# Shaping a minibinder against arsenate reductase

We start with a helical minibinder of 93 residues that has no settled position on its target, an arsenate reductase from Mortierellaceae.

Here is the target: MSSAVRTITFFHNPRCSTSRNAAKLLETAAESGPKKGAFQIDTIEYLKEPLTKEQVKEILSFLDAERKPEVFSNFLRKDAPAAQSIEQVQEIIASDPAHMQRPLVVDWSAGKAVIGRPAEAVLDIINDL

And here is the starting binder: SEERERRRRRRERRRLREEEEFQNIINKFFNGPRAIIIKFIAKKFGLNEAQVQELNTILYNIFAPFQVYLEDEFEIKLDKRDKLEEEIDELLQ

Here is the predicted structure of the unmutated complex.
């Protein structure tokens, strides 16, 4: 069996310019960079297909929320309610998925997540591929 | 309604133009100066590719918090305006 192409989940808001810029960066990297052919992007519009509470918990764990309390606020937009725990973030996202900070990229198999602010940060998700 | 949908599309086009103008400002003040600094230092000190990459990472981390702050403030301002204008449209229908 040949090497599997890594699937990167990209949680996208097409009305957000930073999210669109991140999408372009990842597409360019998939087509012409040193990681060409190593990964594919699975795009989810999180306002239409909201993250589940379990997904929120997993992503916060990938972001190292146990050691980095700033992750709770970084996961959310600045105008979202404050959060200091996984449970509070879960409830905030369940109440309105628009509170989630975007773009968000996740490599589920590697246990890795990146918040693309600035958009160029999303390229960190493919550094180890 | 058709009229409400036309106003929504006009607002979307305006926002796209504003976002493009903002991205040009970000490139001019963050990406451009970083590239100039890297080119100058690499030439003056004879940096190899690995050293240039390390310098790029250092400079990126210095600028990123400010760039993110500005991007967040701009985006929140536009989102609030869009929400207000849609609420006005709802009242006018």
């Amino acid at each position: 069996m040949s090497s599997a192409v890594r699937t990167i989940t990209f949680f996208h808001n097409p009305r957000c310019s930073t999210s669109r810029n991140a999408a372009k960066l990842l597409e360019t990297a998939a087509e012409s960079g040193p990681k060409k052919g190593a990964f594919q992007i699975d795009t989810i519009e999180y306002l239409k297909e909201p993250l589940t509470k379990e997904q929120v918990k997993e992503i916060l764990s990938f972001l190292d929320a146990e050691r980095k309390p700033e992750v709770f606020s970084n996961f959310l937009r600045k105008d979202a309610p404050a959060a200091q725990s996984i449970e509070q973030v879960q409830e905030i996202i369940a109440s309105d998925p628009a509170h989630m900070q975007r773009p968000l990229v996740v490599d589920w198999s590697a246990g890795k997540a990146v918040i693309g602010r600035p958009a160029e940060a999303v390229l960190d998700i493919i550094n180890d591929l | 309604s058709e009229e409400r949908e036309r106003r929504r599309r006009r607002r979307e086009r305006r926002r796209l133009r504003e976002e493009e103008e903002f991205q040009n400002i970000i490139n001019k003040f963050f990406n451009g100066p970083r590239a100039i600094i890297i080119k100058f230092i690499a030439k003056k000190f004879g940096l190899n590719e690995a050293q240039v990459q390390e310098l790029n990472t250092i400079l990126y981390n210095i600028f990123a918090p400010f760039q993110v702050y500005l991007e967040d403030e701009f985006e929140i301002k536009l989102d609030k305006r869009d929400k207000l204008e849609e609420e006005i449209d709802e009242l006018l229908q």

Every structure and outcome we discuss is computed rather than measured, so real binding may differ. Each trial changes the best design so far, which we call the parent.

## 1. L16E/E75S

We begin with Leu16 in the binder's first helix and Glu75 in its second, neither with a reliable partner yet. As a result of L16E/E75S, predicted affinity holds. The binder still finds no definite position, and we keep the starting design.

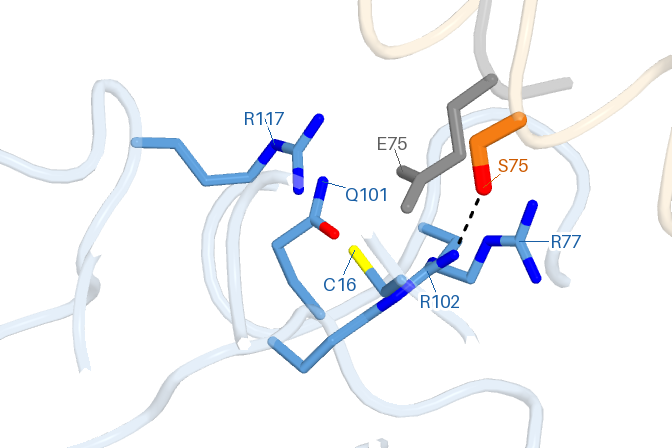
E75S, with the old side chain gray, the new one orange, and target Cys16, Arg77, Gln101, Arg102 and Arg117 blue. Here and below, any dashes link polar atoms that lie close in one sampled model; the text follows the consensus of the predictions, so the two can differ.

## 2. R15Y

A change is made to the first helix: R15Y, replacing an arginine with no assignable contacts. The predicted outcome for binding is an improvement. Tyr15 rests against the target's own Arg15, plausibly trading charge repulsion for an aromatic face that suits arginine. This becomes the parent.

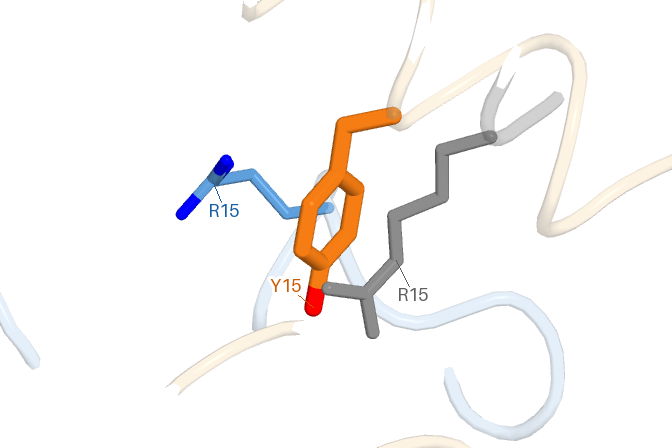
R15Y beside target Arg15.

## 3. Y60D

In the second helix, Tyr60 lies against target Pro118 and Glu120. It would seem that Y60D leaves modelled affinity lower. Asp60 makes no lasting contact, and its negative charge is probably unwelcome near Glu120.

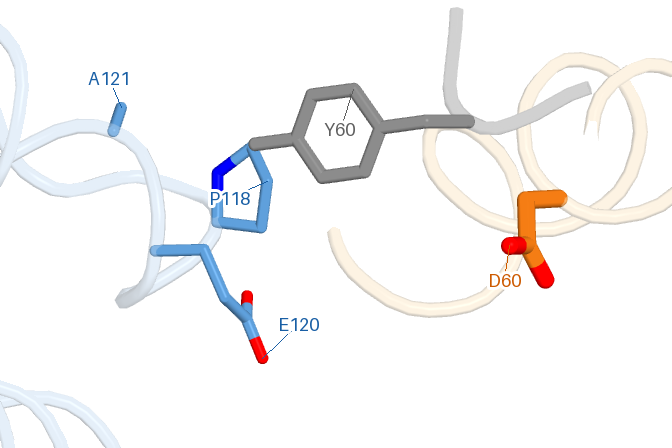
Y60D with target Pro118, Glu120 and Ala121.

## 4. Y15D

Back to binder Tyr15, which leans on target Arg15. As a result of Y15D, predicted affinity decreases sharply, and the binder loses its defined placement. Aspartate could in principle pair with arginine, but a short acid apparently cannot replace the broad ring.

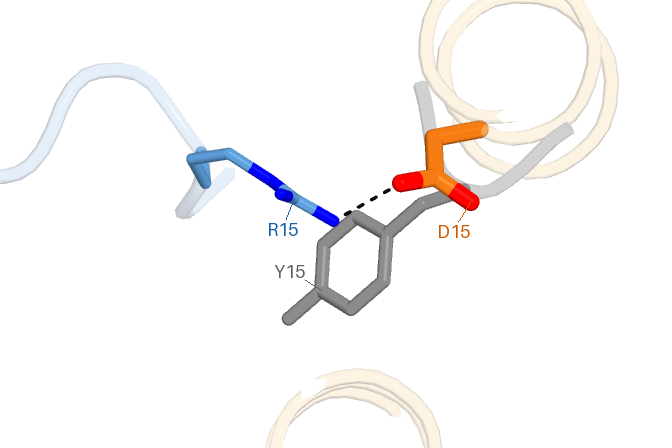
Y15D beside target Arg15.

## 5. Y15V/E75Q

Two changes are made together: Y15V/E75Q. Tyr15 touches target Arg15, while Glu75 hydrogen-bonds to target Thr18 and forms salt bridges with Arg102 and Arg117. The predicted outcome is a steep decline, with no reliable arrangement of the complex. Losing the ring, the charge or both could be responsible.

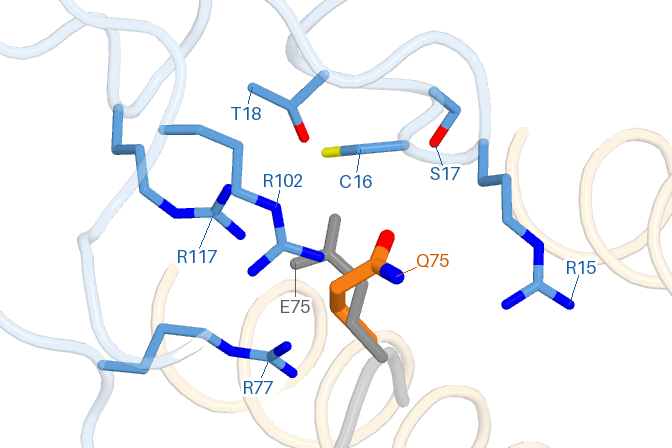
E75Q, overlaid on the parent's pose, with target residues including Thr18, Arg102 and Arg117.

## 6. E71M

Glu71, in the second helix, only grazes target Thr18 and Arg117. It would seem that E71M leaves predicted affinity much higher.

Met71 brushes those same residues and Ser17. Elsewhere, binder Glu75 loses its hydrogen bond to target Thr18, and binder Asp82 its salt bridge to target Arg15. These contacts don't explain the gain, though removing a charge without a good partner may help. We carry Met71 forward alongside Tyr15.

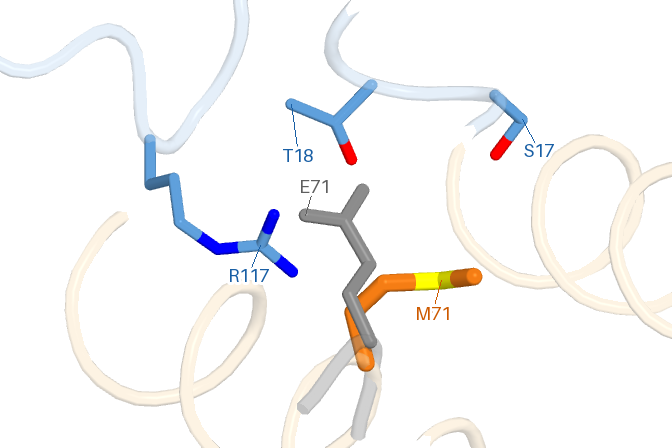
E71M with target Ser17, Thr18 and Arg117.

## 7. E19M

Our next substitution is E19M, in the first helix. Glu19 sits against target Cys16 and Ser17, hydrogen-bonds to the serine's backbone and side chain, and pairs with Arg20. The outcome for modelled binding is a large decline, and the binder's position becomes uncertain. Methionine has similar reach, so the likely loss is the carboxylate that holds this polar network together.

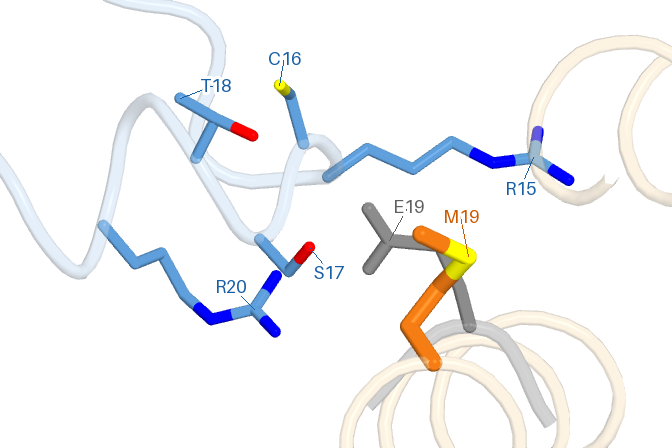
E19M with target Arg15, Cys16, Ser17, Thr18 and Arg20.

## 8. E12L

Earlier in that helix, Glu12 lies along target Arg15 and forms a salt bridge with it. E12L appears to leave expected affinity far lower. No dependable docking remains, suggesting that hydrophobic bulk cannot stand in for the charge pair.

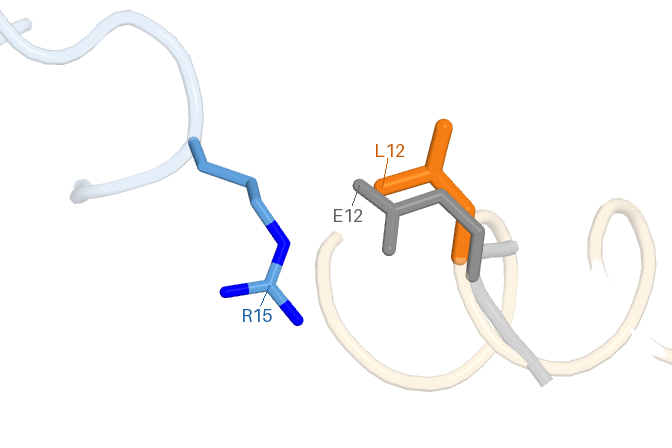
E12L, overlaid on the parent's pose, beside target Arg15.

## 9. Y60L

We return to binder Tyr60, resting on target Pro118 and Glu120. As a result of Y60L, predicted affinity holds about level, and the parent stays. Leu60 has no persistent target contact, just like Asp60. So aspartate's penalty probably comes from its charge or polarity more than from the missing ring.

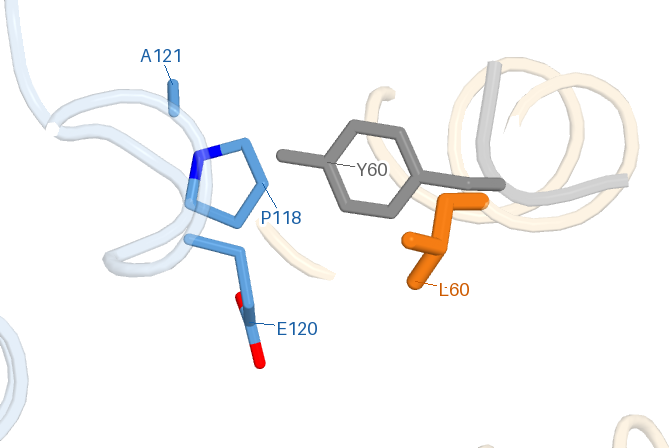
Y60L with target Pro118, Glu120 and Ala121.

## 10. I76K

A change is made to the second helix: I76K, where isoleucine nestles against target Lys78 and Asp79. The predicted outcome is a decline.

Lys76 only skims target Arg77 and Asp79. New polar contacts appear, including a salt bridge from binder Asp72 to target Arg102, but binder Leu16 and Glu19 lose contacts. A positive charge may sit poorly beside the target's Arg77 and Lys78.

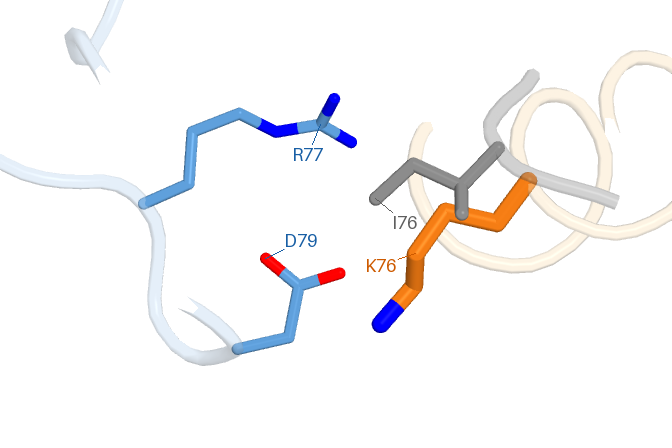
I76K with target Arg77 and Asp79, the parent overlaid on the new pose.

## 11. D72P

One helical turn away, binder Asp72 touches target Lys78 and pairs with Arg117. It would seem that D72P leaves computed affinity far lower. The binder no longer settles in place. Proline removes the charge and tends to disrupt helices, and either could explain this.

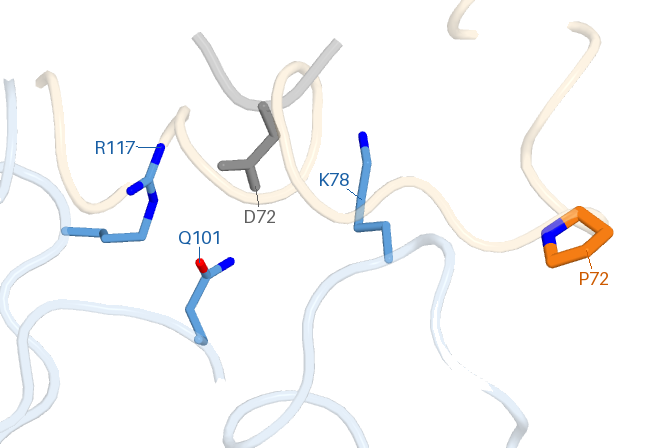
D72P, overlaid on the parent's pose, with target Lys78, Gln101 and Arg117.

## 12. Y15R/D72E

Now we alter both Tyr15, on target Arg15, and Asp72, which meets target Lys78 and Arg117. As a result of Y15R/D72E, predicted affinity decreases greatly.

The new arginine lies near target Arg15 and Arg102, positive against positive. Glu72 keeps the Lys78 contact and hydrogen-bonds to target Gln101, but lacks the bridge to Arg117. Binder Glu19 also loses its bridge to target Arg20. This trial alone cannot divide the blame.

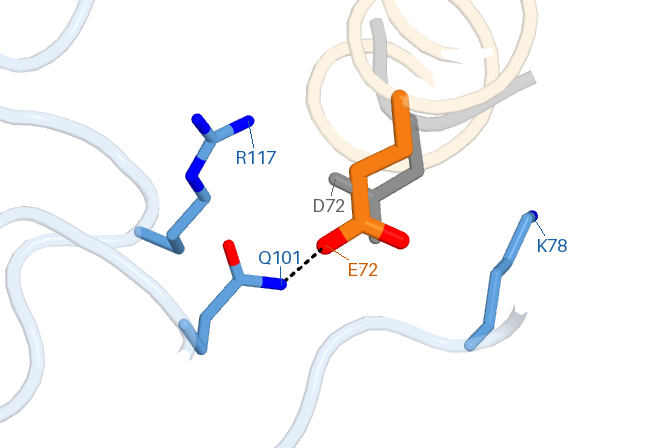
D72E with target Lys78, Gln101 and Arg117.

## 13. I76Y

The substitution here is I76Y, at the isoleucine lying against target Lys78 and Asp79. The expected outcome for binding is a decline. Tyr76 makes only glancing contact with target Arg77 and Asp79. Binder Tyr15 and Glu75 gain hydrogen bonds, while Leu16, Glu19 and Glu20 give up contacts. Since neutral tyrosine suffers as lysine does, shape may matter more here than charge.

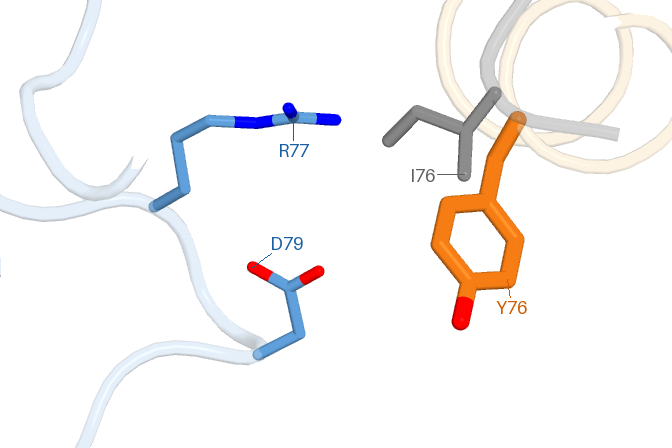
I76Y with target Arg77 and Asp79, the parent overlaid on the new pose.

## 14. Y15R

This time Y15R comes alone, removing the ring that meets target Arg15. It appears to leave predicted affinity much lower. The binder's arginine again faces target Arg15 and Arg102. Binder Glu12, Glu19 and Glu20 lose salt bridges, although Asp82 gains one. Repulsion is the likely cause, and a large drop evidently does not require D72E.

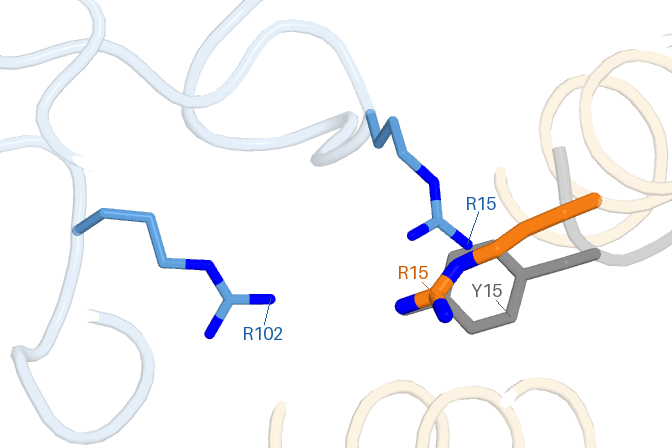
Y15R with target Arg15 and Arg102.

## 15. E19R

Recall that binder Glu19 engages target Cys16, Ser17 and Arg20. As a result of E19R, modelled affinity falls steeply. Arg19 hydrogen-bonds to the backbone of target Pro14 and Arg15, but brings a like charge close to Arg20, and binder Glu20 and Gln23 lose their polar links to target Arg20 and Ser17, respectively. Together with E19M, this suggests the site needs an acid.

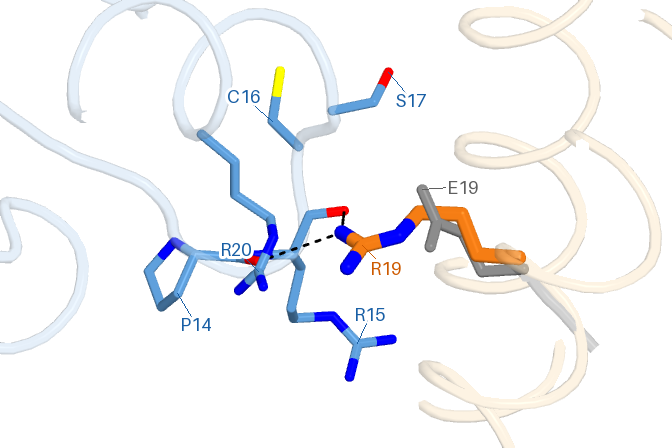
E19R with target Pro14, Arg15, Cys16, Ser17 and Arg20, the parent overlaid on the new pose.

## 16. Y60L/V68N

Two changes are made to the second helix: Y60L/V68N. Tyr60 contacts target Pro118 and Glu120, and Val68 contacts target Arg117 and Pro118. The predicted outcome is an improvement.

Asn68 lies against Arg117 and hydrogen-bonds to its backbone, while Leu60 now covers target Pro118, Glu120 and Ala121. Binder Asn31 gains a hydrogen bond to Glu120, and binder Gln67 reaches Pro118. Because Y60L alone is neutral, adding Asn68 seems to make the difference, perhaps by drawing this stretch of target closer. We cannot tell whether it needs Leu60. Both enter the parent.

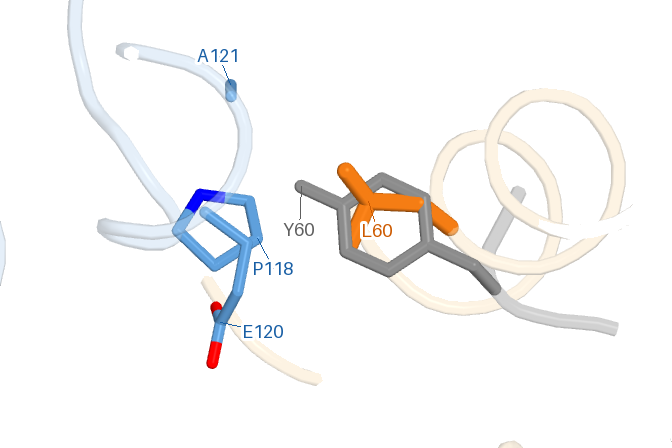
Y60L with target Pro118, Glu120 and Ala121.

## 17. E75Y

Binder Glu75 bridges target Arg102 and Arg117. It would seem that E75Y leaves predicted affinity far lower. The binder docks differently, with Tyr75 against target Pro14 and Arg15. Those salt bridges probably help set the parent's orientation.

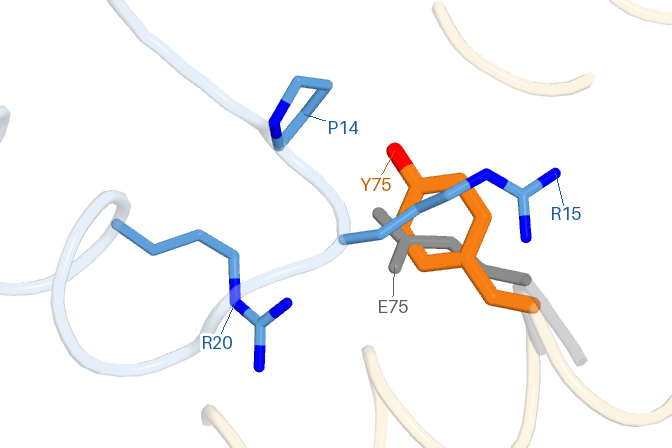
E75Y with target Pro14, Arg15 and Arg20, the parent overlaid on the new pose.

## 18. I76K

In the current parent, Ile76 still rests on target Lys78 and Asp79. As a result of I76K, expected affinity decreases. Lys76 finds no steady partner. Binder Glu75 gains a bridge to target Arg77, but binder Asn31 and Leu60 lose contacts, suggesting that isoleucine's fit helps seat distant parts of the interface.

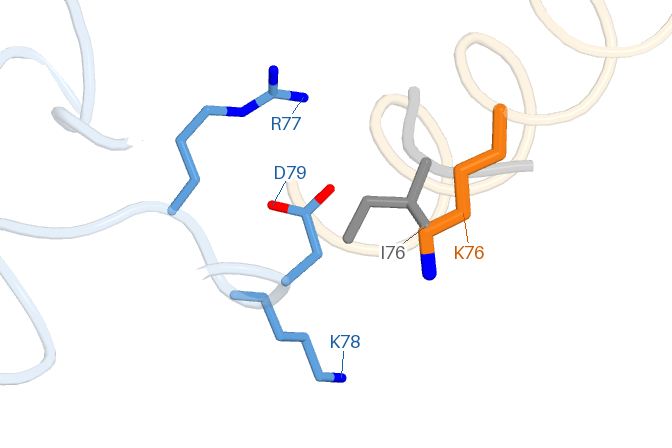
I76K with target Arg77, Lys78 and Asp79.

## 19. A64F

A change is made where the second helix meets target Pro118 through a small alanine: A64F. The predicted outcome is a large decline. Phe64 still touches the proline, and binder Asp82 gains a bridge to target Arg15. But binder Leu60 separates from target Pro118 and Glu120, and binder Asn31 loses its hydrogen bond. The ring probably props the surfaces apart.

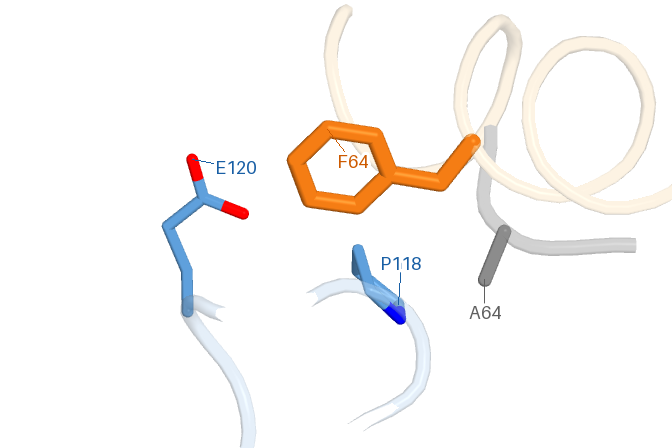
A64F with target Pro118 and Glu120.

## What this target wants

The best design comes from trial 16 and carries R15Y/Y60L/V68N/E71M. It is predicted to bind far better than the start, with a confidently modelled interface.

Its sequence is: SEERERRRRRRERRYLREEEEFQNIINKFFNGPRAIIIKFIAKKFGLNEAQVQELNTILLNIFAPFQNYLMDEFEIKLDKRDKLEEEIDELLQ

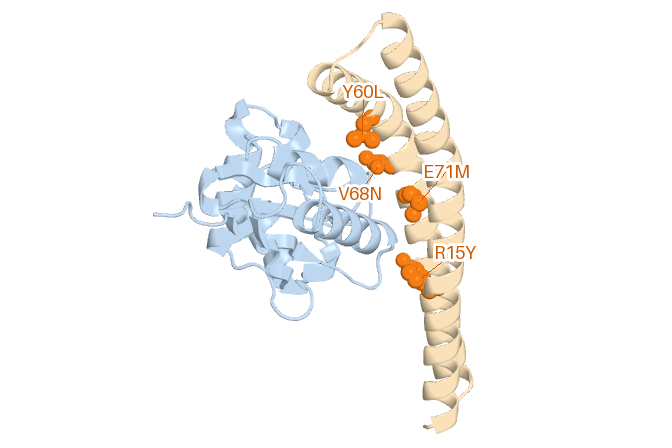
The final complex, with the target pale blue, the binder pale orange and side chains that differ from the start as orange spheres.

The predictions favor acids facing this target's positive charges. On the first helix, Glu12 pairs with target Arg15, and Glu19 joins target Ser17 and Arg20. On the second, Asp72 meets target Arg117, and Glu75 bridges target Arg102 and Arg117.

Between those charges, they favor well-fitted neutral side chains: tyrosine at binder position 15 against target Arg15, a small alanine at 64 against Pro118, and isoleucine at 76 against target Lys78 and Asp79. Methionine does much better than glutamate at 71, for unclear reasons. Asparagine at 68, tested with leucine at 60, adds a hydrogen bond to the target's backbone.

By the same predictions, we should avoid positive charges at binder positions 15, 19 and 76, aspartate at 15 or 60, large rings at 64 or 76, proline at 72, and the loss of the acids at 12, 19 or 75.